# An antibody Fv on the helices of a DUF86 protein

The surface our binder covers is mostly helical, with a short loop and a mix of charged and nonpolar side chains. It belongs to a DUF86 domain-containing protein from unclassified Candidatus Micrarchaeota. Every structure and binding outcome here is a computer prediction, with nothing measured.

The target sequence: MKLDSPLFRLKHILERIEMIDLFMDCVSKKEFMENREKQEAVLRCFEIIGEAVNQLSKEFTKKHARVDWSNSVGLRIRAAHLYYSIDWNIVWDSYKNALPQFKQQIEKIIAEEENKT

The starting antibody Fv: VH: EVQLQESGPSLVKPSQTLSLTCSVTGDSKKTRYWSWIRKFPGNKLEYMGYISKNGSTLYHPSLKSRISITRDTSKNQHYLQLSSVTTEDTATYYCANPLSGYWGEGTLVTVSA VL: DIVLTQSPATLSVTPGDSVSLSCRASQSVDYLLHWYQQKSHESPRLLIKYPKSPASGIPSRFSGSGSGTDFTLSINSVETEDFGMYFCQQIFSPLSTFGGGTKLEIK

Backbone model:
Amino acid sequence: MKLDSPLFRLKHILERIEMIDLFMDCVSKKEFMENREKQEAVLRCFEIIGEAVNQLSKEFTKKHARVDWSNSVGLRIRAAHLYYSIDWNIVWDSYKNALPQFKQQIEKIIAEEENKT
Amino acid sequence: EVQLQESGPSLVKPSQTLSLTCSVTGDSKKTRYWSWIRKFPGNKLEYMGYISKNGSTLYHPSLKSRISITRDTSKNQHYLQLSSVTTEDTATYYCANPLSGYWGEGTLVTVSA
Amino acid sequence: DIVLTQSPATLSVTPGDSVSLSCRASQSVDYLLHWYQQKSHESPRLLIKYPKSPASGIPSRFSGSGSGTDFTLSINSVETEDFGMYFCQQIFSPLSTFGGGTKLEIK
């Protein structure tokens, strides 16, 4: 069933990352900190990313150990939200400073998985 | 105040390529995500696709083989090309950013022999 | 595709009536839903965001509720300027979709 495949989950993760980029188009930190609706939309995307990463098998994450899956941006935000009220500065920092690298790593893995022979 | 204006032909023959231009004025933030959306007779809206900040595109799967969205940032313009049109492509075409609520006035394109 | 089913297709009311419009998603879209109004010969107007936050300049008689798969737009005391089409839009997927619309018309 392709719906449970690692490739499907990675594409779902990439889809959520694209939504964050769409929500944050031309958005400054000040604007983000003042916009509750955008804050919530971005937070939900990160939480969904974290859940999707959590659903990846140990075999798959070991295969792609170059990614620090346990400390990935989605899982960090999911964990923080579970135990604390959200610090929106952490969400902003994750978007600005962590998400671009994570996106590149996901894209690279997708390309590798699609090109297997 | 952000203003969007669609331009292009109002009548296109079957099998031809529909080409539309969206001109954006008053956007001091220089928004980079722009979409094309069409409204069919009968009031059904279809999200055709968008062009993203880095120039990547995403298209509705039913249109993927026929659609191209491009832009010229120096002119603040975005373009739609839809090839091999049929009468089923008759619609009012909008350029838009529906997340921000920016829409053009729309242009009716009729596909007729 | 995430399918949005709006009901009723047409709602005939007298100005002053209060009404509710339904939007149901084929899968959860969380809180990532917008409402649009489109009057005859006009472009769509963003009405309600996420689905409880009025857009700028929207009269207080418009309100939204719901999450997941079941969403409602309410208009308290419909005015003559409110007649037209109402669409829900999911913004959960990068490839967004719209509902089929509800036509609000004068009785």

Numbering runs sequentially along each chain rather than following an antibody scheme. Binder residues are marked heavy-chain or light-chain, and unmarked residues are the target's. Each trial is made from, and compared with, the best design so far, which we call the baseline.

## The light-chain loops on the helices

Light-chain F92, in CDR-L3, lies against R16 and hydrogen-bonds to it through the backbone. Should we prioritize F92->S when choosing binders to make? No, predicted binding falls, and the model cannot place the variant reliably. Serine keeps the backbone groups, so the likely loss is the ring's broad contact with arginine.

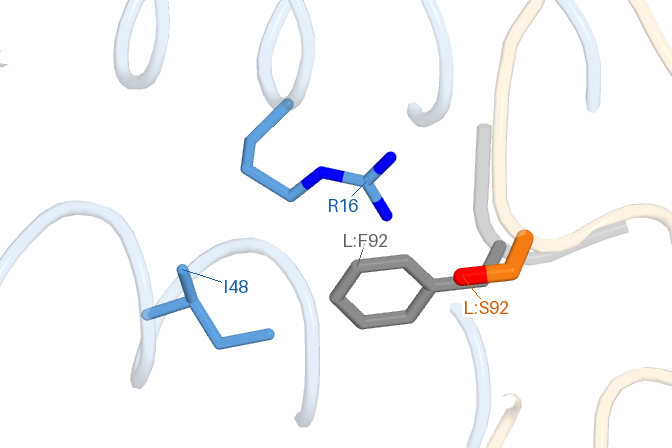
Light-chain F92->S beside R16 and I48, with the old side chain gray, the new one orange and target residues blue, as in all close-ups. Throughout, dashed lines are the polar contacts of just the one model drawn; only those that persist from model to model count as bonds in the text.

Light-chain S53 hydrogen-bonds to E37, while light-chain I91 rests on F23 and light-chain F92 on R16. How do S53->P, I91->F and F92->T together change affinity? They are predicted to lower it sharply, leaving the pose uncertain. Proline has no hydroxyl to offer E37, but we cannot divide the blame among the substitutions.

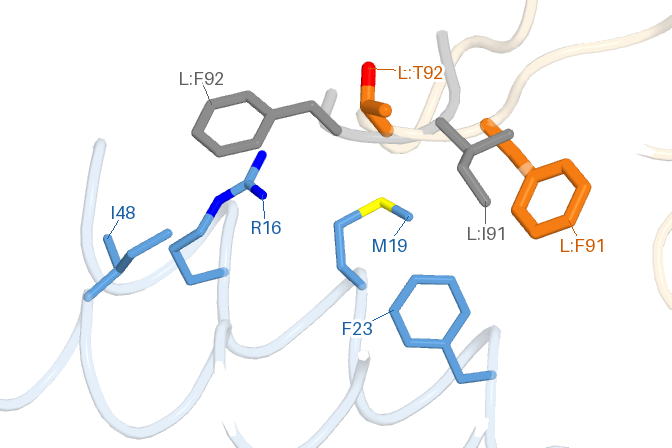
Light-chain F92->T and I91->F with R16, M19, F23 and I48.

Light-chain P94, also in CDR-L3, sits against E15 and M19. What consequence does P94->M have? Modelled binding becomes much weaker, and no dependable pose emerges. Proline restricts the backbone, so flexible methionine may loosen the loop, though no contacts are available to confirm this.

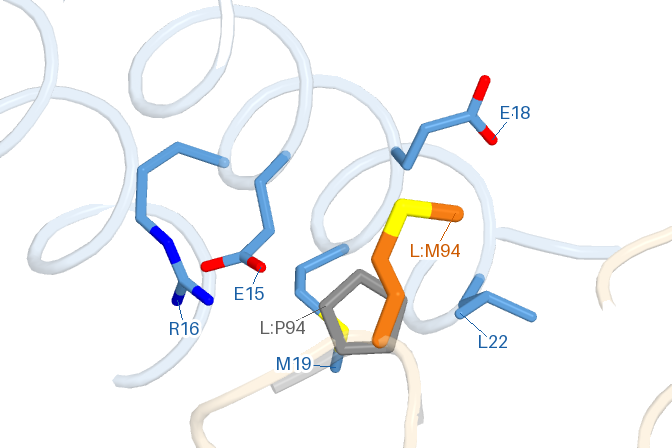
Light-chain P94->M, overlaid on the baseline pose, with E15, E18, M19 and L22.

In CDR-L2, light-chain Y50 leans on E37. How would you characterise the effect of Y50->L? It is strongly unfavourable in the prediction, and the binder's placement becomes doubtful. Leucine may be a poor substitute for a flat, polar-tipped ring beside a charged residue.

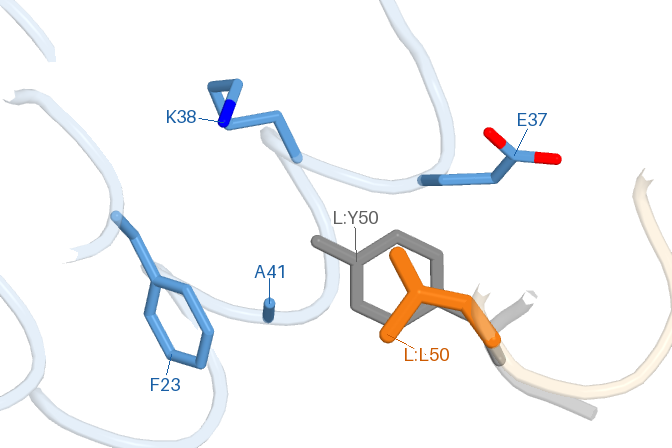
Light-chain Y50->L with F23, E37, K38 and A41.

Return to light-chain F92 and its contact with R16. Does the F92->V variant bind more tightly or more loosely than the baseline? Far more loosely, the model predicts, without settling on a pose. Valine is nonpolar and serine polar, yet both lose, suggesting that the ring's size and shape matter.

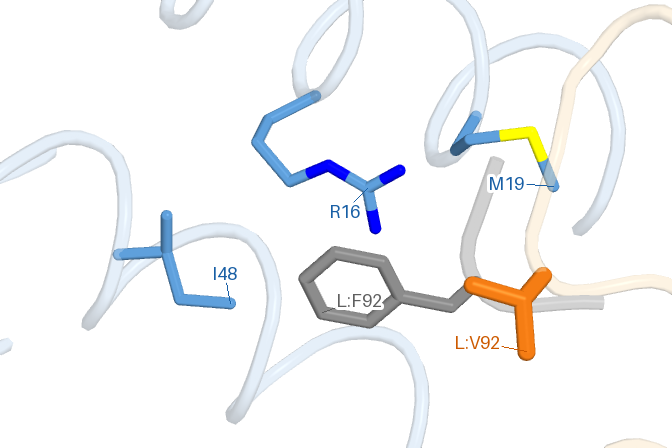
Light-chain F92->V with R16, M19 and I48.

Would light-chain Y50->I, replacing the ring against E37, deserve priority? No, expected binding drops, though less steeply than with leucine, and the geometry is unresolved. With both aliphatic replacements losing, this site appears to prefer tyrosine's flat face or its hydroxyl.

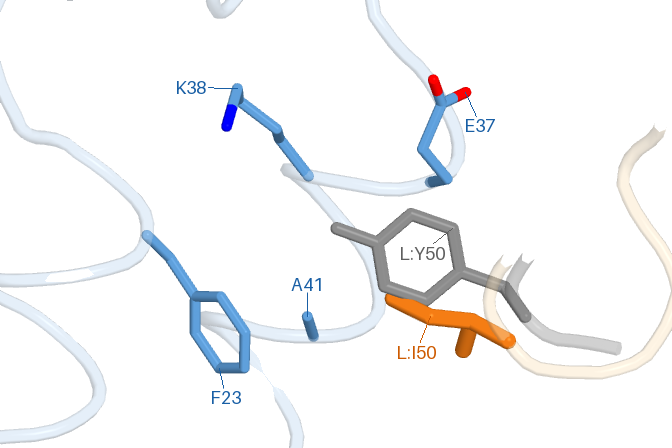
Light-chain Y50->I with F23, E37, K38 and A41.

## Around the target's L22

Heavy-chain Y50, in CDR-H2, presses on L22. What does Y50->L do to affinity? It probably lowers it a great deal, and the model offers no trustworthy arrangement. Two leucines could pair well chemically, so the trouble may be the shorter reach or lost support for neighbouring loops.

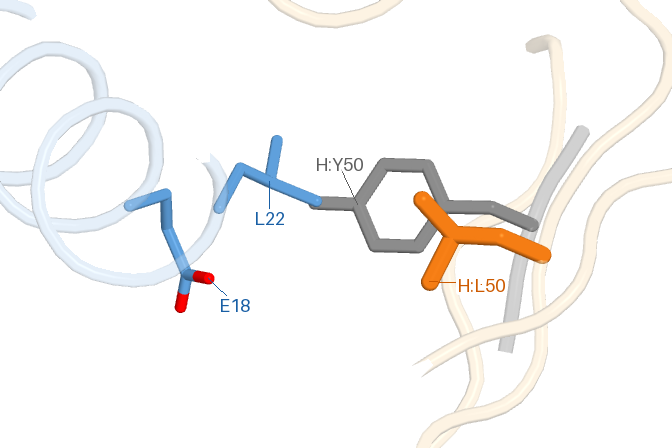
Heavy-chain Y50->L, overlaid on the baseline pose, with E18 and L22.

Heavy-chain P98, in CDR-H3, makes no consistent contact with the target. What follows for binding from P98->G? Predicted binding becomes stronger, and this variant is our new baseline. The glycine only grazes L22, but in CDR-H1, heavy-chain T31 now meets C26, and heavy-chain R32 lies against D25 and hydrogen-bonds to the D21 backbone. Removing the rigid proline may let nearby loops settle closer.

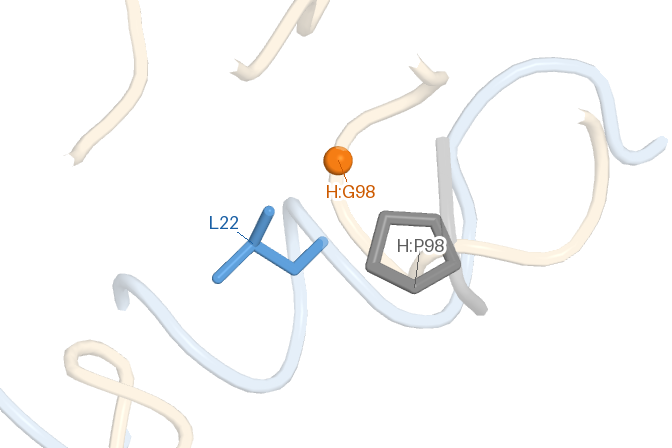
Heavy-chain P98->G near L22, with the earlier binder overlaid on the variant's pose.

Heavy-chain L99 covers L22 and F23, light-chain S53 touches and hydrogen-bonds to E37, and light-chain S93 brushes E15, R16 and M19. What is the combined effect of heavy-chain L99->A with light-chain S53->T and S93->E? Computed binding suffers badly, and no pose can be trusted. Alanine may uncover the nonpolar patch, and glutamate may repel E15, but neither idea is tested separately.

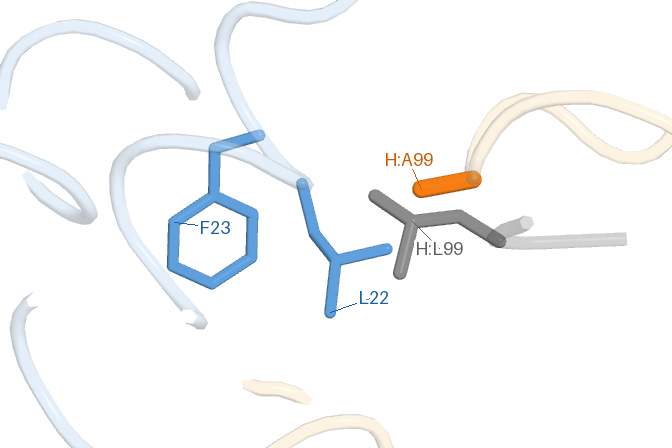
Heavy-chain L99->A, overlaid on the baseline pose, with L22 and F23.

Light-chain P94 now nestles against E15, E18 and M19. Is binding tighter or looser with P94->L? Much looser, according to the model. Leucine keeps those contacts and adds a backbone hydrogen bond to E15, but heavy-chain Y50 loses its packing on E18 and L22. In this setting, a local gain seems to come at a neighbour's expense.

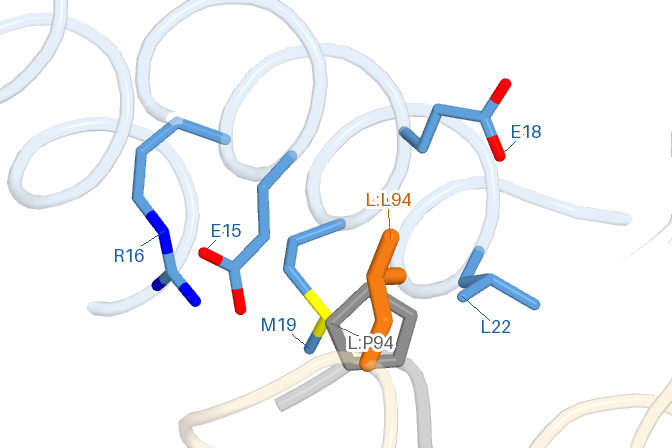
Light-chain P94->L with E15, R16, E18, M19 and L22.

## From E37 to R44, and across to F23

Light-chain Y31, in CDR-L1, lies on E40 and A41 and hydrogen-bonds to their backbone. Is Y31->F worth prioritizing? Yes, predicted binding rises, and the substitution joins the baseline. The ring stays on E40 and A41 without those hydrogen bonds, while heavy-chain R32 loses its bond to D21. The contacts do not explain the gain, though perhaps the hydroxyl cost more to strip of water than it repaid.

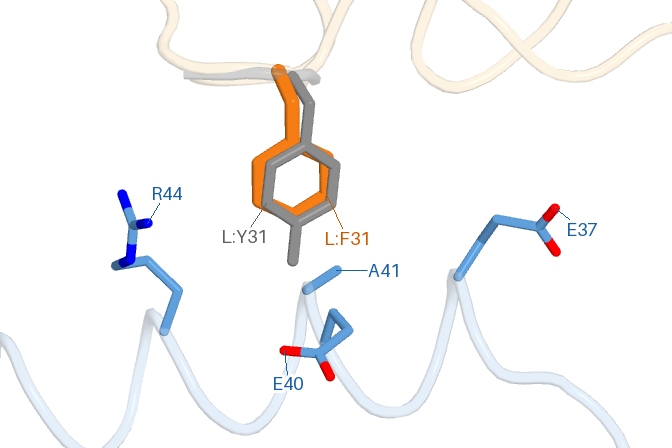
Light-chain Y31->F with E37, E40, A41 and R44.

Light-chain D30 forms a salt bridge with R44, light-chain S53 hydrogen-bonds to E37, and light-chain S93 skims E15, R16 and M19. How does affinity respond to D30->E, S53->R and S93->G together? It is predicted to fall steeply. The glutamate keeps the R44 bridge, the arginine pairs with E37 and touches N35, and the glycine makes only glancing contact.

Some contacts appear elsewhere, but light-chain F92 loses its packing on R16, light-chain P94 leaves E18, and heavy-chain Y50 no longer hydrogen-bonds to E18. A disturbed CDR-L3 may outweigh the new charge pair, although no single substitution can be blamed.

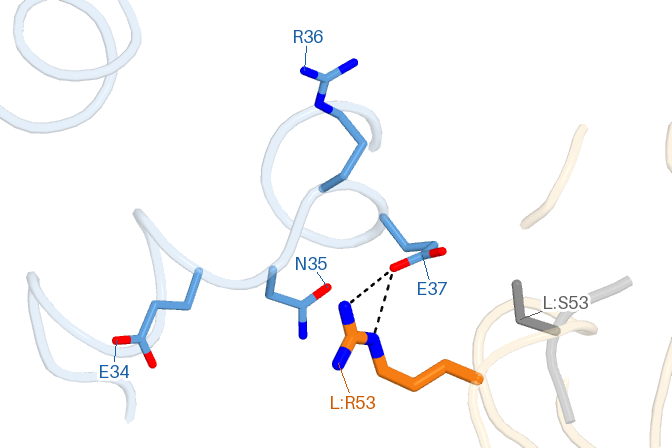
Light-chain S53->R with E34, N35, R36 and E37.

Heavy-chain K29 touches C26 and pairs with E31, light-chain D30 pairs with R44, and light-chain F92 covers R16. What consequence do heavy-chain K29->Y and light-chain D30->Q and F92->I have? Expected binding becomes far weaker, with no convincing pose. The charges behind those salt bridges disappear along with the ring, and any of these losses could contribute.

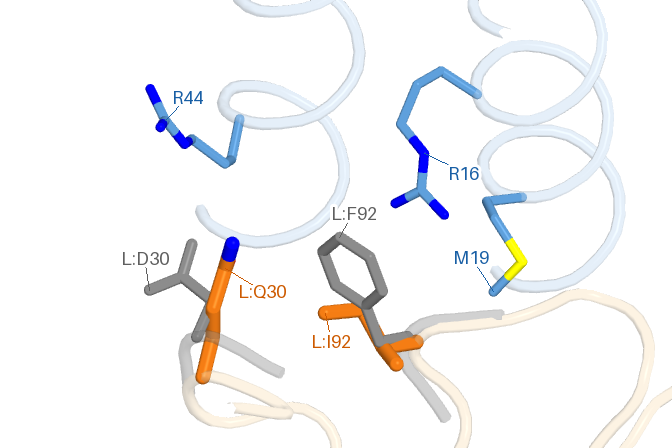
Light-chain F92->I and D30->Q with R16, M19 and R44.

Light-chain I91 fits against F23. How should we describe the effect of I91->F on its own? It is unfavourable for modelled binding. The ring only brushes M19 and F23, while heavy-chain Y50 loses L22, light-chain P94 loses E18, and heavy-chain R32 loses a hydrogen bond to Y95. The bulkier side chain probably shifts the binder instead of stacking on F23.

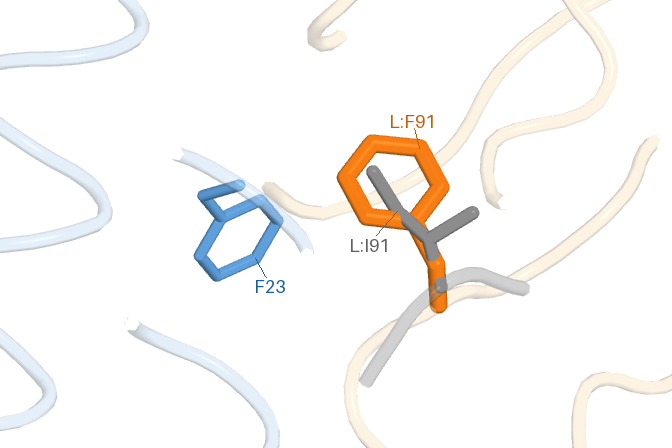
Light-chain I91->F beside F23.

## The D25 loop and the CDR3 loops

Heavy-chain Y33 spans D21, L22 and D25, with a backbone hydrogen bond to D25. Heavy-chain G101 has no regular partner, and light-chain P94 meets E15, E18 and M19. Do heavy-chain Y33->S and G101->E with light-chain P94->L tighten or loosen binding? They are predicted to tighten it, and all three enter the baseline.

The serine keeps only the backbone bond, the glutamate forms a salt bridge with K38, and the leucine again keeps proline's contacts while bonding to E15 through its backbone. Heavy-chain R32 gains C26 but loses hydrogen bonds to D25 and Y95, heavy-chain T31 eases off C26, and light-chain S53 packs against E37. Since light-chain P94->L alone lost heavily on an earlier baseline, context evidently matters. The new bridge or the space freed by serine may help, but neither is isolated.

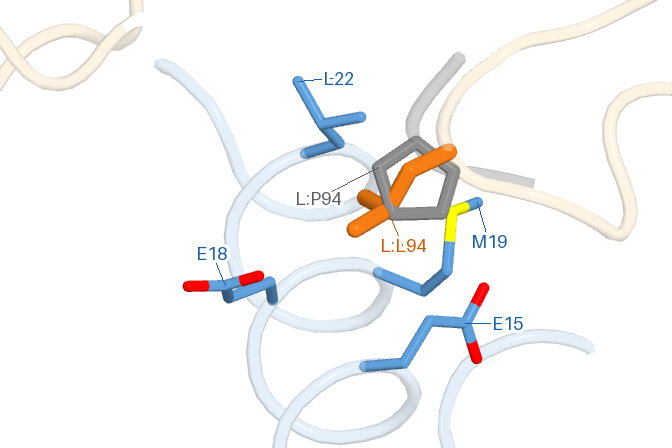
Light-chain P94->L with E15, E18, M19 and L22.

Heavy-chain T31 now only skirts D25 and C26. Should T31->S move up our list? There is no particular reason, as predicted binding is about unchanged, and the baseline stands. Serine makes the same faint contacts, so threonine's methyl group apparently contributes little.

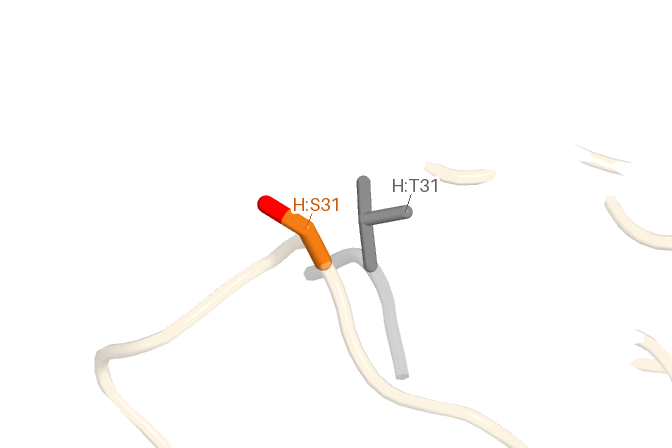
Heavy-chain T31->S, with no target residue close enough to draw.

Light-chain S96, in CDR-L3, has no persistent contact with the target. How does S96->M change affinity? It probably leaves it about the same, so we keep serine. Methionine just reaches L22, presumably burying too little surface to matter.

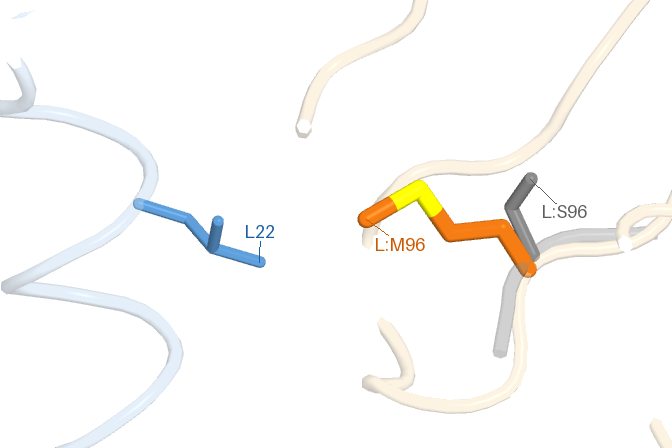
Light-chain S96->M near L22.

## The whole interface

The best design carries heavy-chain Y33->S, P98->G and G101->E with light-chain Y31->F and P94->L. It is predicted to bind far better than the start, and its interface is modelled with confidence.

Its sequence: VH: EVQLQESGPSLVKPSQTLSLTCSVTGDSKKTRSWSWIRKFPGNKLEYMGYISKNGSTLYHPSLKSRISITRDTSKNQHYLQLSSVTTEDTATYYCANGLSEYWGEGTLVTVSA VL: DIVLTQSPATLSVTPGDSVSLSCRASQSVDFLLHWYQQKSHESPRLLIKYPKSPASGIPSRFSGSGSGTDFTLSINSVETEDFGMYFCQQIFSLLSTFGGGTKLEIK

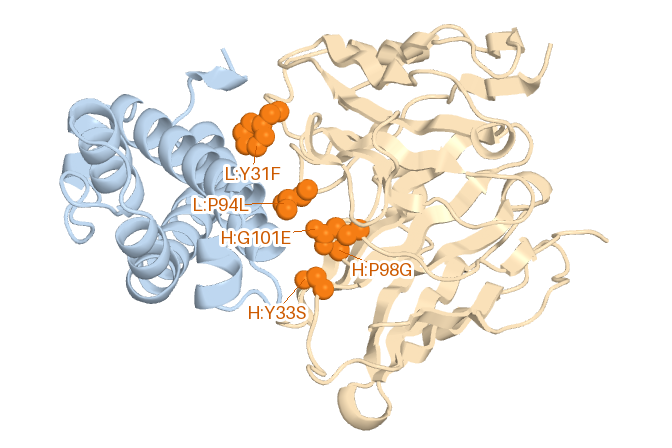
The final complex, with the target pale blue, the binder pale orange and side chains that differ from the start as orange spheres.

What, then, does this target want? The predictions favor nonpolar cover for L22 and F23, supplied by heavy-chain L99 and light-chain L32 and I91. They favor aromatic rings at light-chain 31 over E40, A41 and R44, at light-chain 50 against E37, and at light-chain 92 beside R16. Heavy-chain Y50 also looks worth keeping, although neither it nor light-chain F92 shows steady packing on the target in the final model.

Around that centre, the favored design sets acidic heavy-chain E101 and light-chain D30 against K38 and R44, and offers E37 the hydroxyl of light-chain S53. Heavy-chain K29, R32 and S33 hold the loop at D25 and C26, and glycine is preferred to proline at heavy-chain 98.

The predictions argue against shrinking the rings at light-chain 92 or at position 50 of either chain, and against phenylalanine at light-chain 91. They support light-chain L94 over E15, E18 and M19 only in company with heavy-chain S33 and E101, so avoid transferring it alone.